# Reading an antibody interface with a DUF306 protein

The starting design is an antibody Fv directed at a DUF306 domain-containing protein from Algibacter, possibly a single domain of that protein.

Target: MKILSTLLFAMLVITSCGNKPNAEKLSGEFHIISLDQNSELPKNLTITFDAETKKISGFSGCNNFFGSFTVTDGVLQFGQMGSTRKMCAGDANKIETEMLQMLSKVNTFSFENDTLNLKVDDAILLKAKK

Starting Fv: VH: EVQLVESGGGLVQPGGSLRLSCAASGFTFGRIWMNWVRQAPGKGLEWVGFIQYMLNFSTTEYSTSVKGRFTISRDNSKNTLYLQMNSLRAEDTAVYYCAREDLYLRNVFWGQGTLVTVSS VL: DIQMTQSPSSLSASVGDRVTITCRASSSVNVYHWYQQKPGKAPKLLIYDASTLYSGVPSRFSGSGSGTDYTLTISSLQPEDFATYYCQQMSQFGDTFGQGTKLEIK

The predicted pose of the binder on its target:
Amino acid sequence: MKILSTLLFAMLVITSCGNKPNAEKLSGEFHIISLDQNSELPKNLTITFDAETKKISGFSGCNNFFGSFTVTDGVLQFGQMGSTRKMCAGDANKIETEMLQMLSKVNTFSFENDTLNLKVDDAILLKAKK
Amino acid sequence: EVQLVESGGGLVQPGGSLRLSCAASGFTFGRIWMNWVRQAPGKGLEWVGFIQYMLNFSTTEYSTSVKGRFTISRDNSKNTLYLQMNSLRAEDTAVYYCAREDLYLRNVFWGQGTLVTVSS
Amino acid sequence: DIQMTQSPSSLSASVGDRVTITCRASSSVNVYHWYQQKPGKAPKLLIYDASTLYSGVPSRFSGSGSGTDYTLTISSLQPEDFATYYCQQMSQFGDTFGQGTKLEIK
């Protein structure tokens, strides 16, 4: 009946044994709910994935942005991106710069329930919901 | 202080090639667009193309009059923008300006231009 | 391609006159600039984002408009205002200038 308290040791080797992210779930419009750890954001920040064309579009606080994406074996890469050139006041510019900077670093993603996590390696950069 | 200096203009025959340079100084990173704009003698301004710096991405767009013949590129280590012009035509004769748009600072800066003449 | 129709193409006016130059886009655009160009010189920014005066530009210049129709107004012409004026639209697919309005002394 003991014991194997040493079996609890094996918990540390459970690394990311979860399923690979389902790329088909990268479809539709997601609303950004956090950038890094900041959740005090405008409500109209979005990213939309078109799974058929492999294009993205969205609103980053001042401008619309557009681009492409690929998913291969759980690796998410955004391609060349462009944006509209509207001039906005300071807070909108800061949020846009931060969102686009974080998007440029993304290389993986995961879903926790209906929350999309856009990540660089194990670090979550953006969270979004439908 | 932002300065833009174009160079590389000159006389070239139709069908020839030429590369223009735009040396930039006082440059700050952010959301910027570097444009090429041309003006034929006695005519209006015509946008040629841009390179958009979007963090570690860059994209280019071209006017339909030059797409497929002109290529915009950059060398960040030299803060220099290039316009490679191939298959030149007489209607490409113009003063070529580079222009920087920096939405952080609400500024647009222009160089003084370099003349390209395409003639037999 | 978005076409920019600028009107009039030329205008004669006297010092002290009020003038209005218009620009119409063929489809909806979000960003308009207005430029002044004197012979032999690069264009200078006057108005950005349709209505905001660029630093150092005299207050007699103003811009207005929305959607596809935009205007530049000079409320009382000065001798240094005789030049060619251009509107510019900007989008993610590229830019377009109006064909220009040459403002001449009467």

All structures and binding effects here are computer predictions, not measurements. Numbering runs sequentially along each chain. Antibody residues are labelled VH or VL, and unlabelled residues belong to the target.

The Fv straddles a target loop carrying Arg85, which forms salt bridges with VH Glu101 and VL Asp95 and is surrounded by side chains including VH Trp33, VH Phe50 and VL Met90. CDR-H2 covers Phe78, Met81 and the helical face around Leu100, while CDR-H3 and VL Tyr48 meet Met87.

## 1. VH W33Y and VH F57N

This pair is predicted to be deleterious. VH Trp33 lay against Arg85, and VH Phe57 covered Phe78, Gly79, Met81 and Ser104. The candidate cannot be placed reliably, so lost aromatic surface is only a plausible cause.

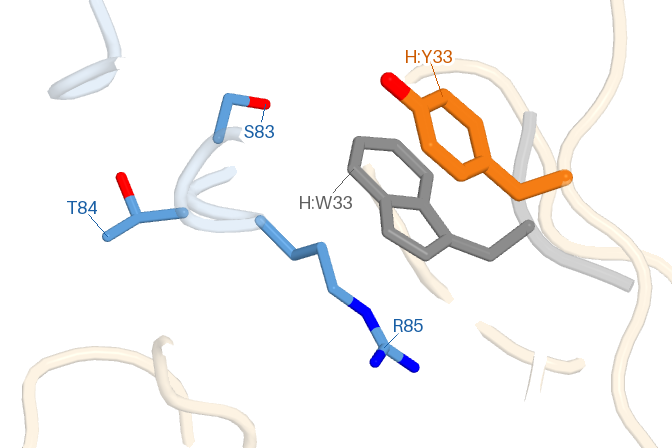
VH W33Y near target Ser83 and Arg85, overlaid on the earlier pose, with the old side chain gray, the new one orange and target residues blue. Here and below, any dashes link polar atoms that lie close in one sampled model; only those that persist from model to model count as bonds in the text.

## 2. VH R31L

VH R31L gives a better predicted binder and becomes the baseline. The arginine's salt bridge with Glu96 gives way to leucine resting against Leu100. VH Tyr104 also loses its hydrogen bond to Thr97 and gains contact with Asn93. Burying nonpolar surface may be worth more here than an ion pair, which must compete with water.

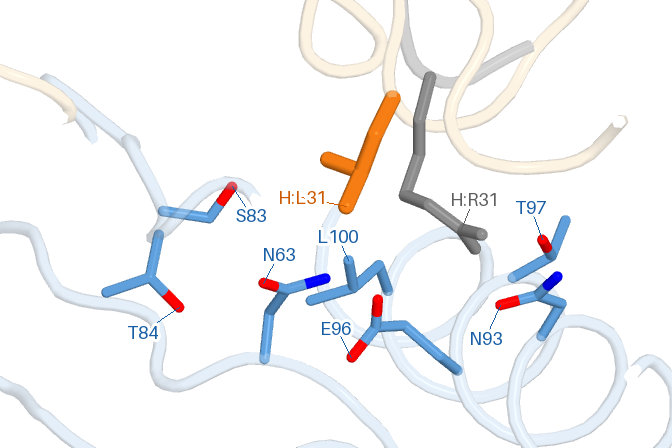
VH R31L with target Glu96, Thr97 and Leu100.

## 3. VH N56F and VH F57L

Together these are computed to be strongly unfavorable. VH Asn56 only grazed Ser104, while VH Phe57 covered Phe78, Gly79 and Met81. Moving the ring one position along CDR-H2 may spoil that fit, but no dependable pose emerges to show it.

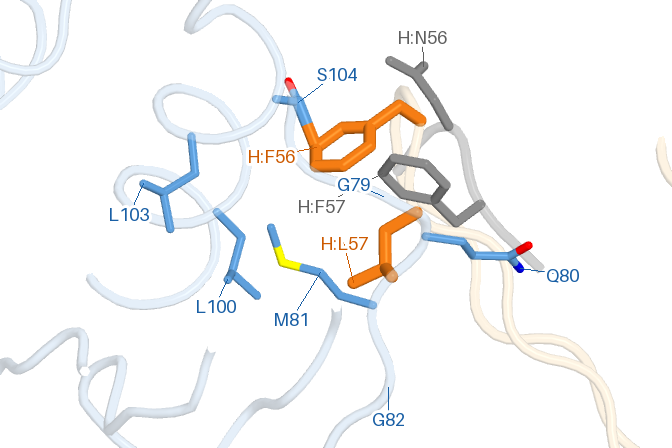
VH N56F and VH F57L near target Gly79, Met81 and Ser104.

## 4. VH N56S and VL Y48N

The candidate is a much poorer predicted binder, with uncertain placement. Besides altering the marginal contact with Ser104, it removes a framework ring that lay against Met87. Aromatic rings suit methionine, though either mutation could be responsible.

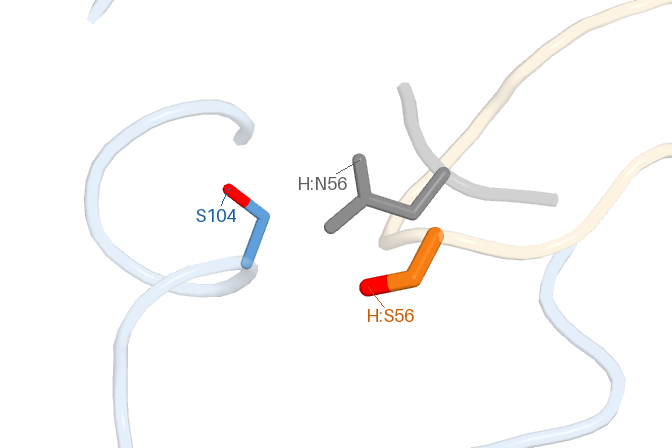
VH N56S beside target Ser104.

## 5. VH L103H and VL M90L

These mutations are predicted to be beneficial, and both join the baseline. VH His103 keeps the leucine's contacts with Arg85 and Met87 and adds a hydrogen bond to the Lys86 backbone. VL Leu90 touches Arg85 as the methionine did, and CDR-H2 gains contact with Phe65 and Leu103. The hydrogen bond is an appealing explanation, but neither mutation is tested alone.

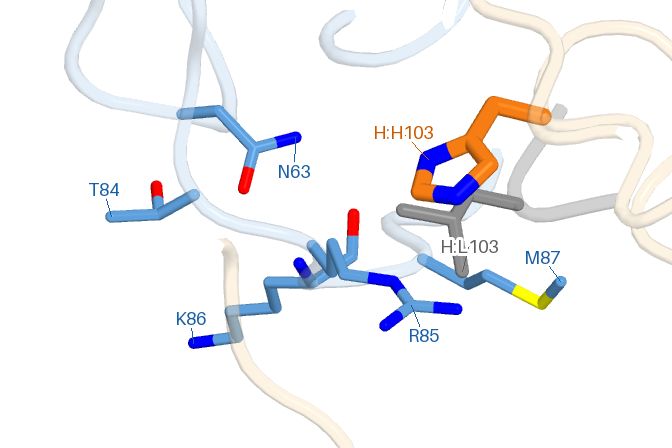
VH L103H with target Arg85, Lys86 and Met87.

## 6. VH R106I and VL D95G

This combination is computed to be highly unfavorable. VH Arg106 brushed Met87, Cys88, Ala89 and Asn93, and VL Asp95 paired with Arg85. Neither replacement holds a consistent contact, and VH Phe50 also leaves Arg85. Taking a countercharge from an enclosed arginine is a likely cost.

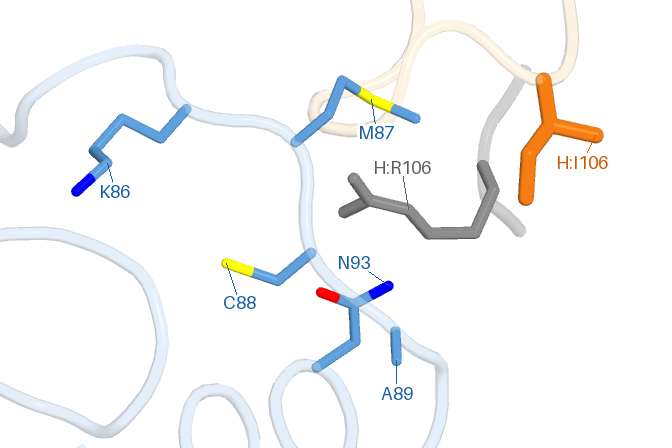
VH R106I near target Met87, Cys88, Ala89 and Asn93.

## 7. VH W33I

VH W33I is predicted to be neutral, so the baseline keeps tryptophan. Isoleucine still lies against Arg85, suggesting that a ring is not essential. VH Thr59 gains contact with Gln80, while VH Leu31 and VH Leu55 lose Leu100.

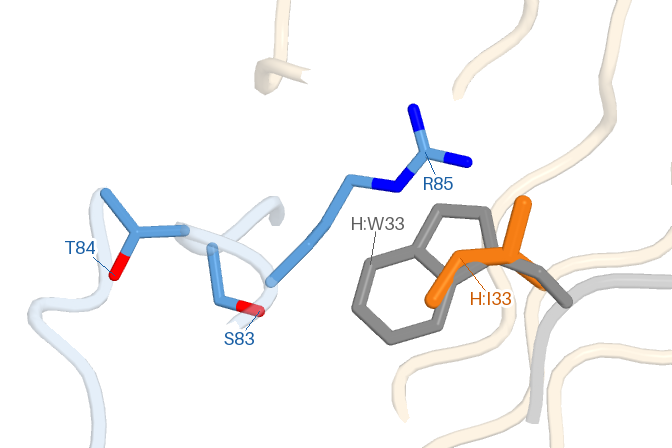
VH W33I beside target Ser83, Thr84 and Arg85.

## 8. VH H103M and VL H33V

The result is a far poorer predicted binder. Methionine cannot reproduce the hydrogen bond from VH His103 to Lys86, and VL His33 had a light contact with Met87. Without a trustworthy pose, the two effects remain unresolved.

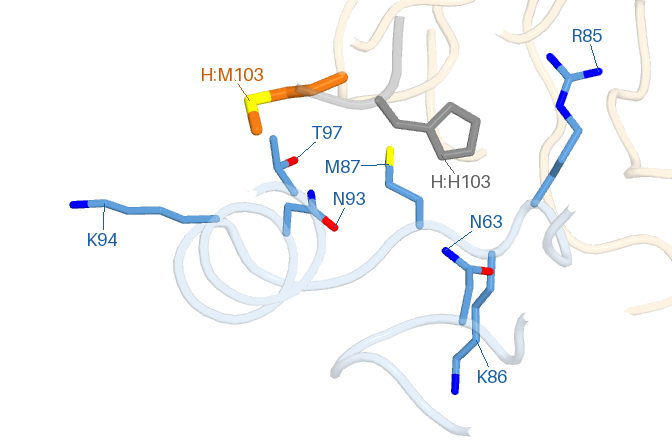
VH H103M with target Arg85, Lys86 and Met87.

## 9. VH E101Y

This mutation is predicted to be strongly deleterious. The glutamate formed a salt bridge with Arg85 and lay against Met87, whereas tyrosine only skims them. Contacts with Leu100 and Phe65 disappear too. As a single change, this is the clearest evidence that Arg85 favors an acidic partner.

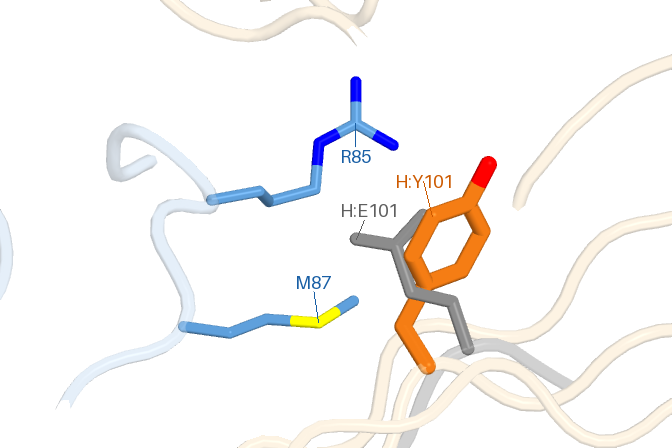
VH E101Y beside target Arg85 and Met87.

## 10. VH Q52M and VL S91K

The pair is computed to be very unfavorable, and its docking is uncertain. VH Gln52 hydrogen-bonded to Ser83, and the VL Ser91 backbone to Arg85. Methionine lacks the glutamine's amide, while lysine may bring positive charge too near Arg85.

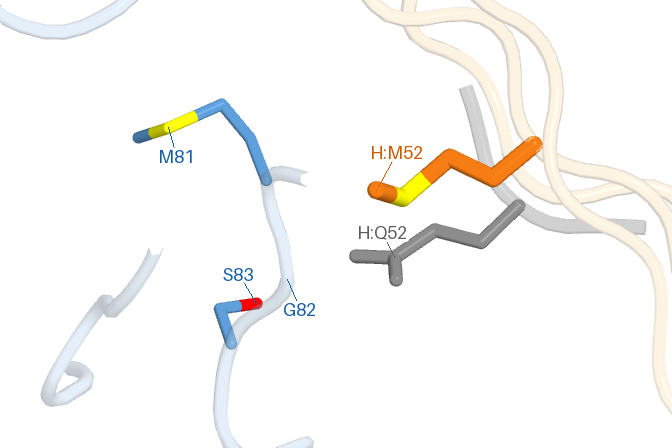
VH Q52M overlaid on the earlier pose near target Met81, Gly82 and Ser83.

## 11. VH F29R and VH N35R

These yield a poorer predicted binder. VH Phe29 touched Thr97 and Gln101, but its replacement keeps only Thr97. VH Asn35 sat at the edge of Arg85, and arginine there places like charges close together, probably causing repulsion. VH Gln52 also loses its bond to Ser83.

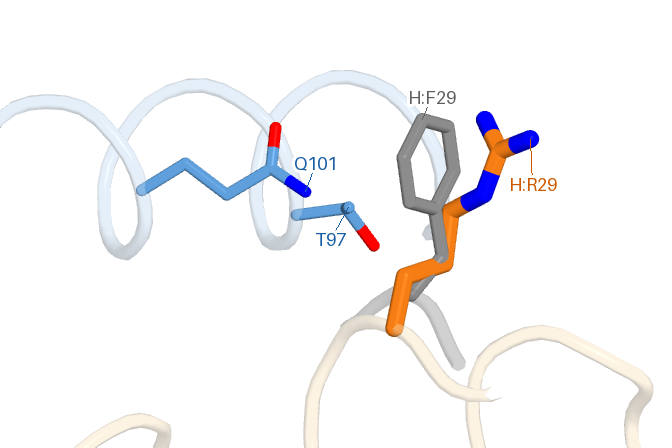
VH F29R with target Thr97 and Gln101.

## 12. VH W33L

VH W33L is predicted to be markedly deleterious. Leucine still meets Arg85, but the pose shifts, separating VH Leu31 from Leu100 and VH Met54 from Phe65 and Met81. Since isoleucine was tolerated, shape may matter more here than hydrophobicity alone.

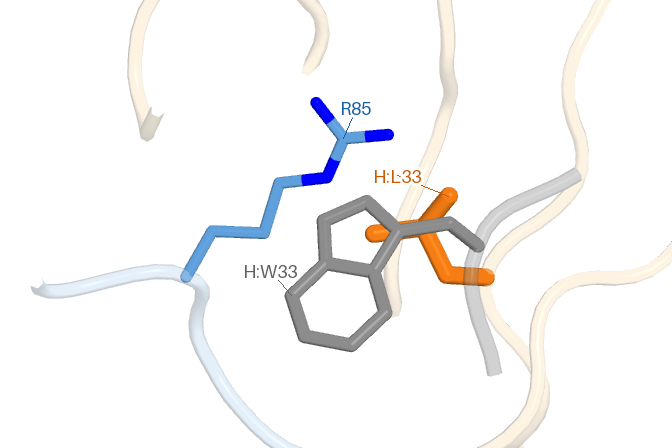
VH W33L beside target Arg85, with the old binder overlaid on the new pose.

## 13. VH W33S and VL S91H

This candidate is a much poorer predicted binder and has no reliable placement. Both positions bordered Arg85. Serine offers little of the tryptophan's surface, and histidine may crowd the backbone hydrogen bond made by VL Ser91.

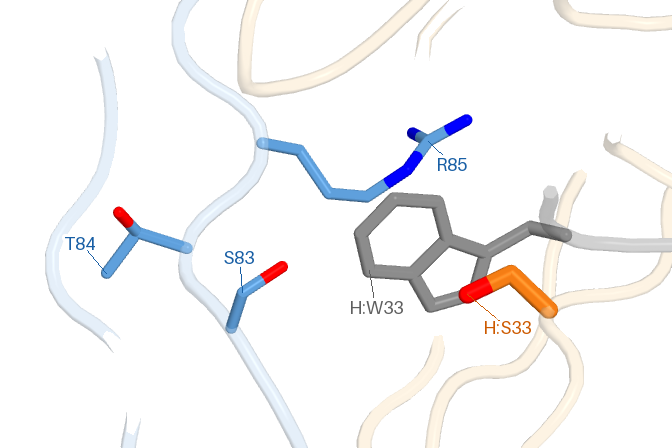
VH W33S near target Ser83, Thr84 and Arg85.

## 14. VH N35Q and VL D49W

These changes are computed to be strongly unfavorable. VL Asp49 lay against Lys86 and Met87 and hydrogen-bonded to the Met87 backbone, while VH Asn35 grazed Arg85. Both replacements are larger and might crowd the loop, although the pose is too uncertain to tell.

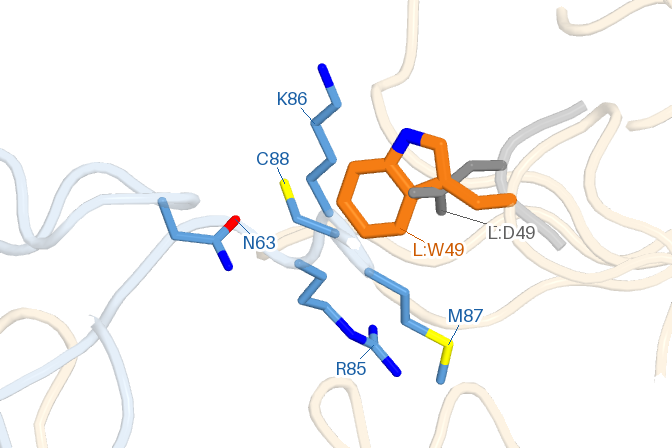
VL D49W overlaid on the earlier pose near target Lys86 and Met87.

## 15. VH W33D and VL Q92M

The combination is predicted to be highly deleterious. VL Met92 keeps the glutamine's contact with Phe66 and adds Gly82, but VH Asp33 scarcely reaches Arg85, which the tryptophan covered. An acid near arginine need not form a salt bridge, and the lost packing may be the larger effect.

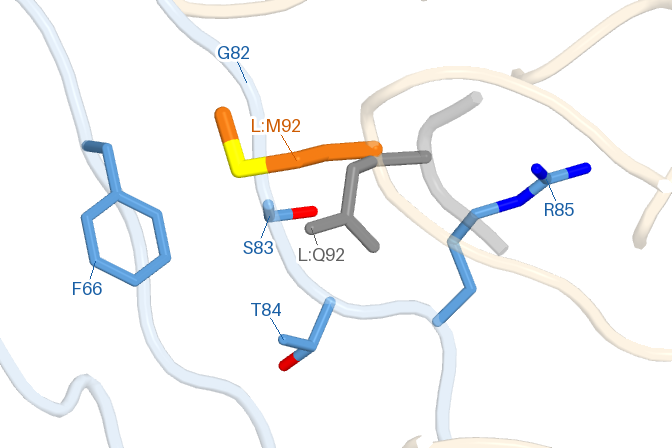
VL Q92M with target Phe66 and Gly82.

## 16. VH L55F and VH N107D

This pair is computed to be favorable, and both mutations are kept. VH Phe55 retains the leucine's contacts with Leu100 and Ser104, exchanging Met81 and Leu103 for Thr97 and Gln101. VH Asp107, like the asparagine, only brushes Met87, and the bond from VH Gln52 to Ser83 is lost. A ring spread along the helix could explain the gain, but the added charge may also contribute.

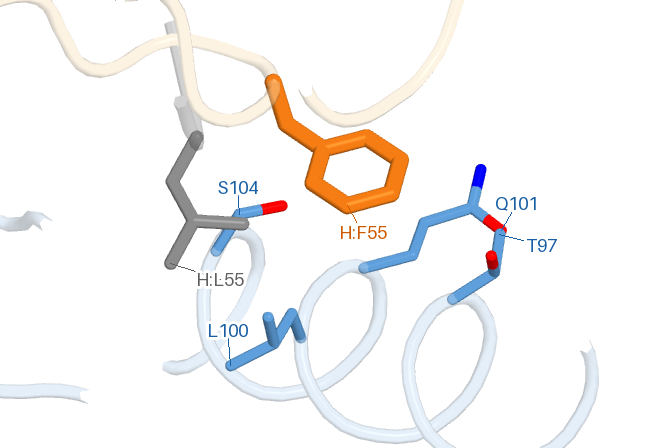
VH L55F with target Thr97, Leu100, Gln101 and Ser104, the old binder overlaid on the new pose.

## What the target wants from a binder

Candidate 16 is the best overall, a far better predicted binder than the start, with a confidently modelled interface. It carries VH R31L, L55F, L103H and N107D, plus VL M90L.

Final Fv: VH: EVQLVESGGGLVQPGGSLRLSCAASGFTFGLIWMNWVRQAPGKGLEWVGFIQYMFNFSTTEYSTSVKGRFTISRDNSKNTLYLQMNSLRAEDTAVYYCAREDHYLRDVFWGQGTLVTVSS VL: DIQMTQSPSSLSASVGDRVTITCRASSSVNVYHWYQQKPGKAPKLLIYDASTLYSGVPSRFSGSGSGTDYTLTISSLQPEDFATYYCQQLSQFGDTFGQGTKLEIK

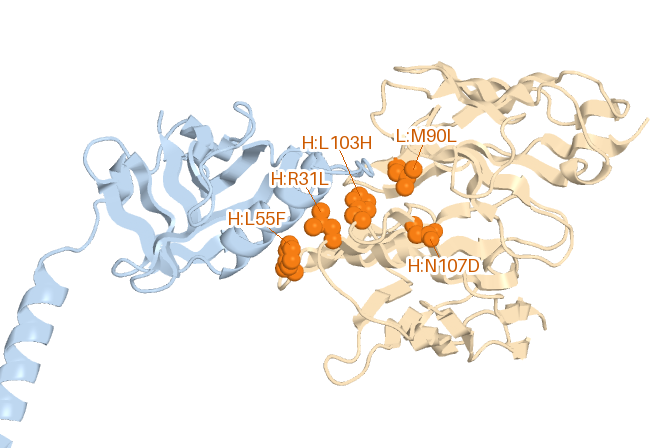
The final complex, with the target pale blue, the binder pale orange and side chains that differ from the start as orange spheres.

The predictions favor enclosing Arg85 between acids at VH 101 and VL 95, with nonpolar walls from VH Trp33, VH Phe50 and VL Leu90. Along the neighboring loop, they favor backbone hydrogen bonds from VH His103, VL Asp49 and VL Ser91, with VL Tyr48 against Met87. The helix around Leu100 and the patch around Met81 suit hydrophobic side chains: VH Phe29, Leu31, Met54, Phe55 and Phe57. Many of these preferences rest on paired mutations or modelled contacts and remain tentative.

The predictions argue against removing the acidic partners of Arg85, placing positive charge beside it, or crowding its loop. At VH 33 they favor keeping tryptophan, with isoleucine tolerated, and avoiding leucine and probably small polar residues.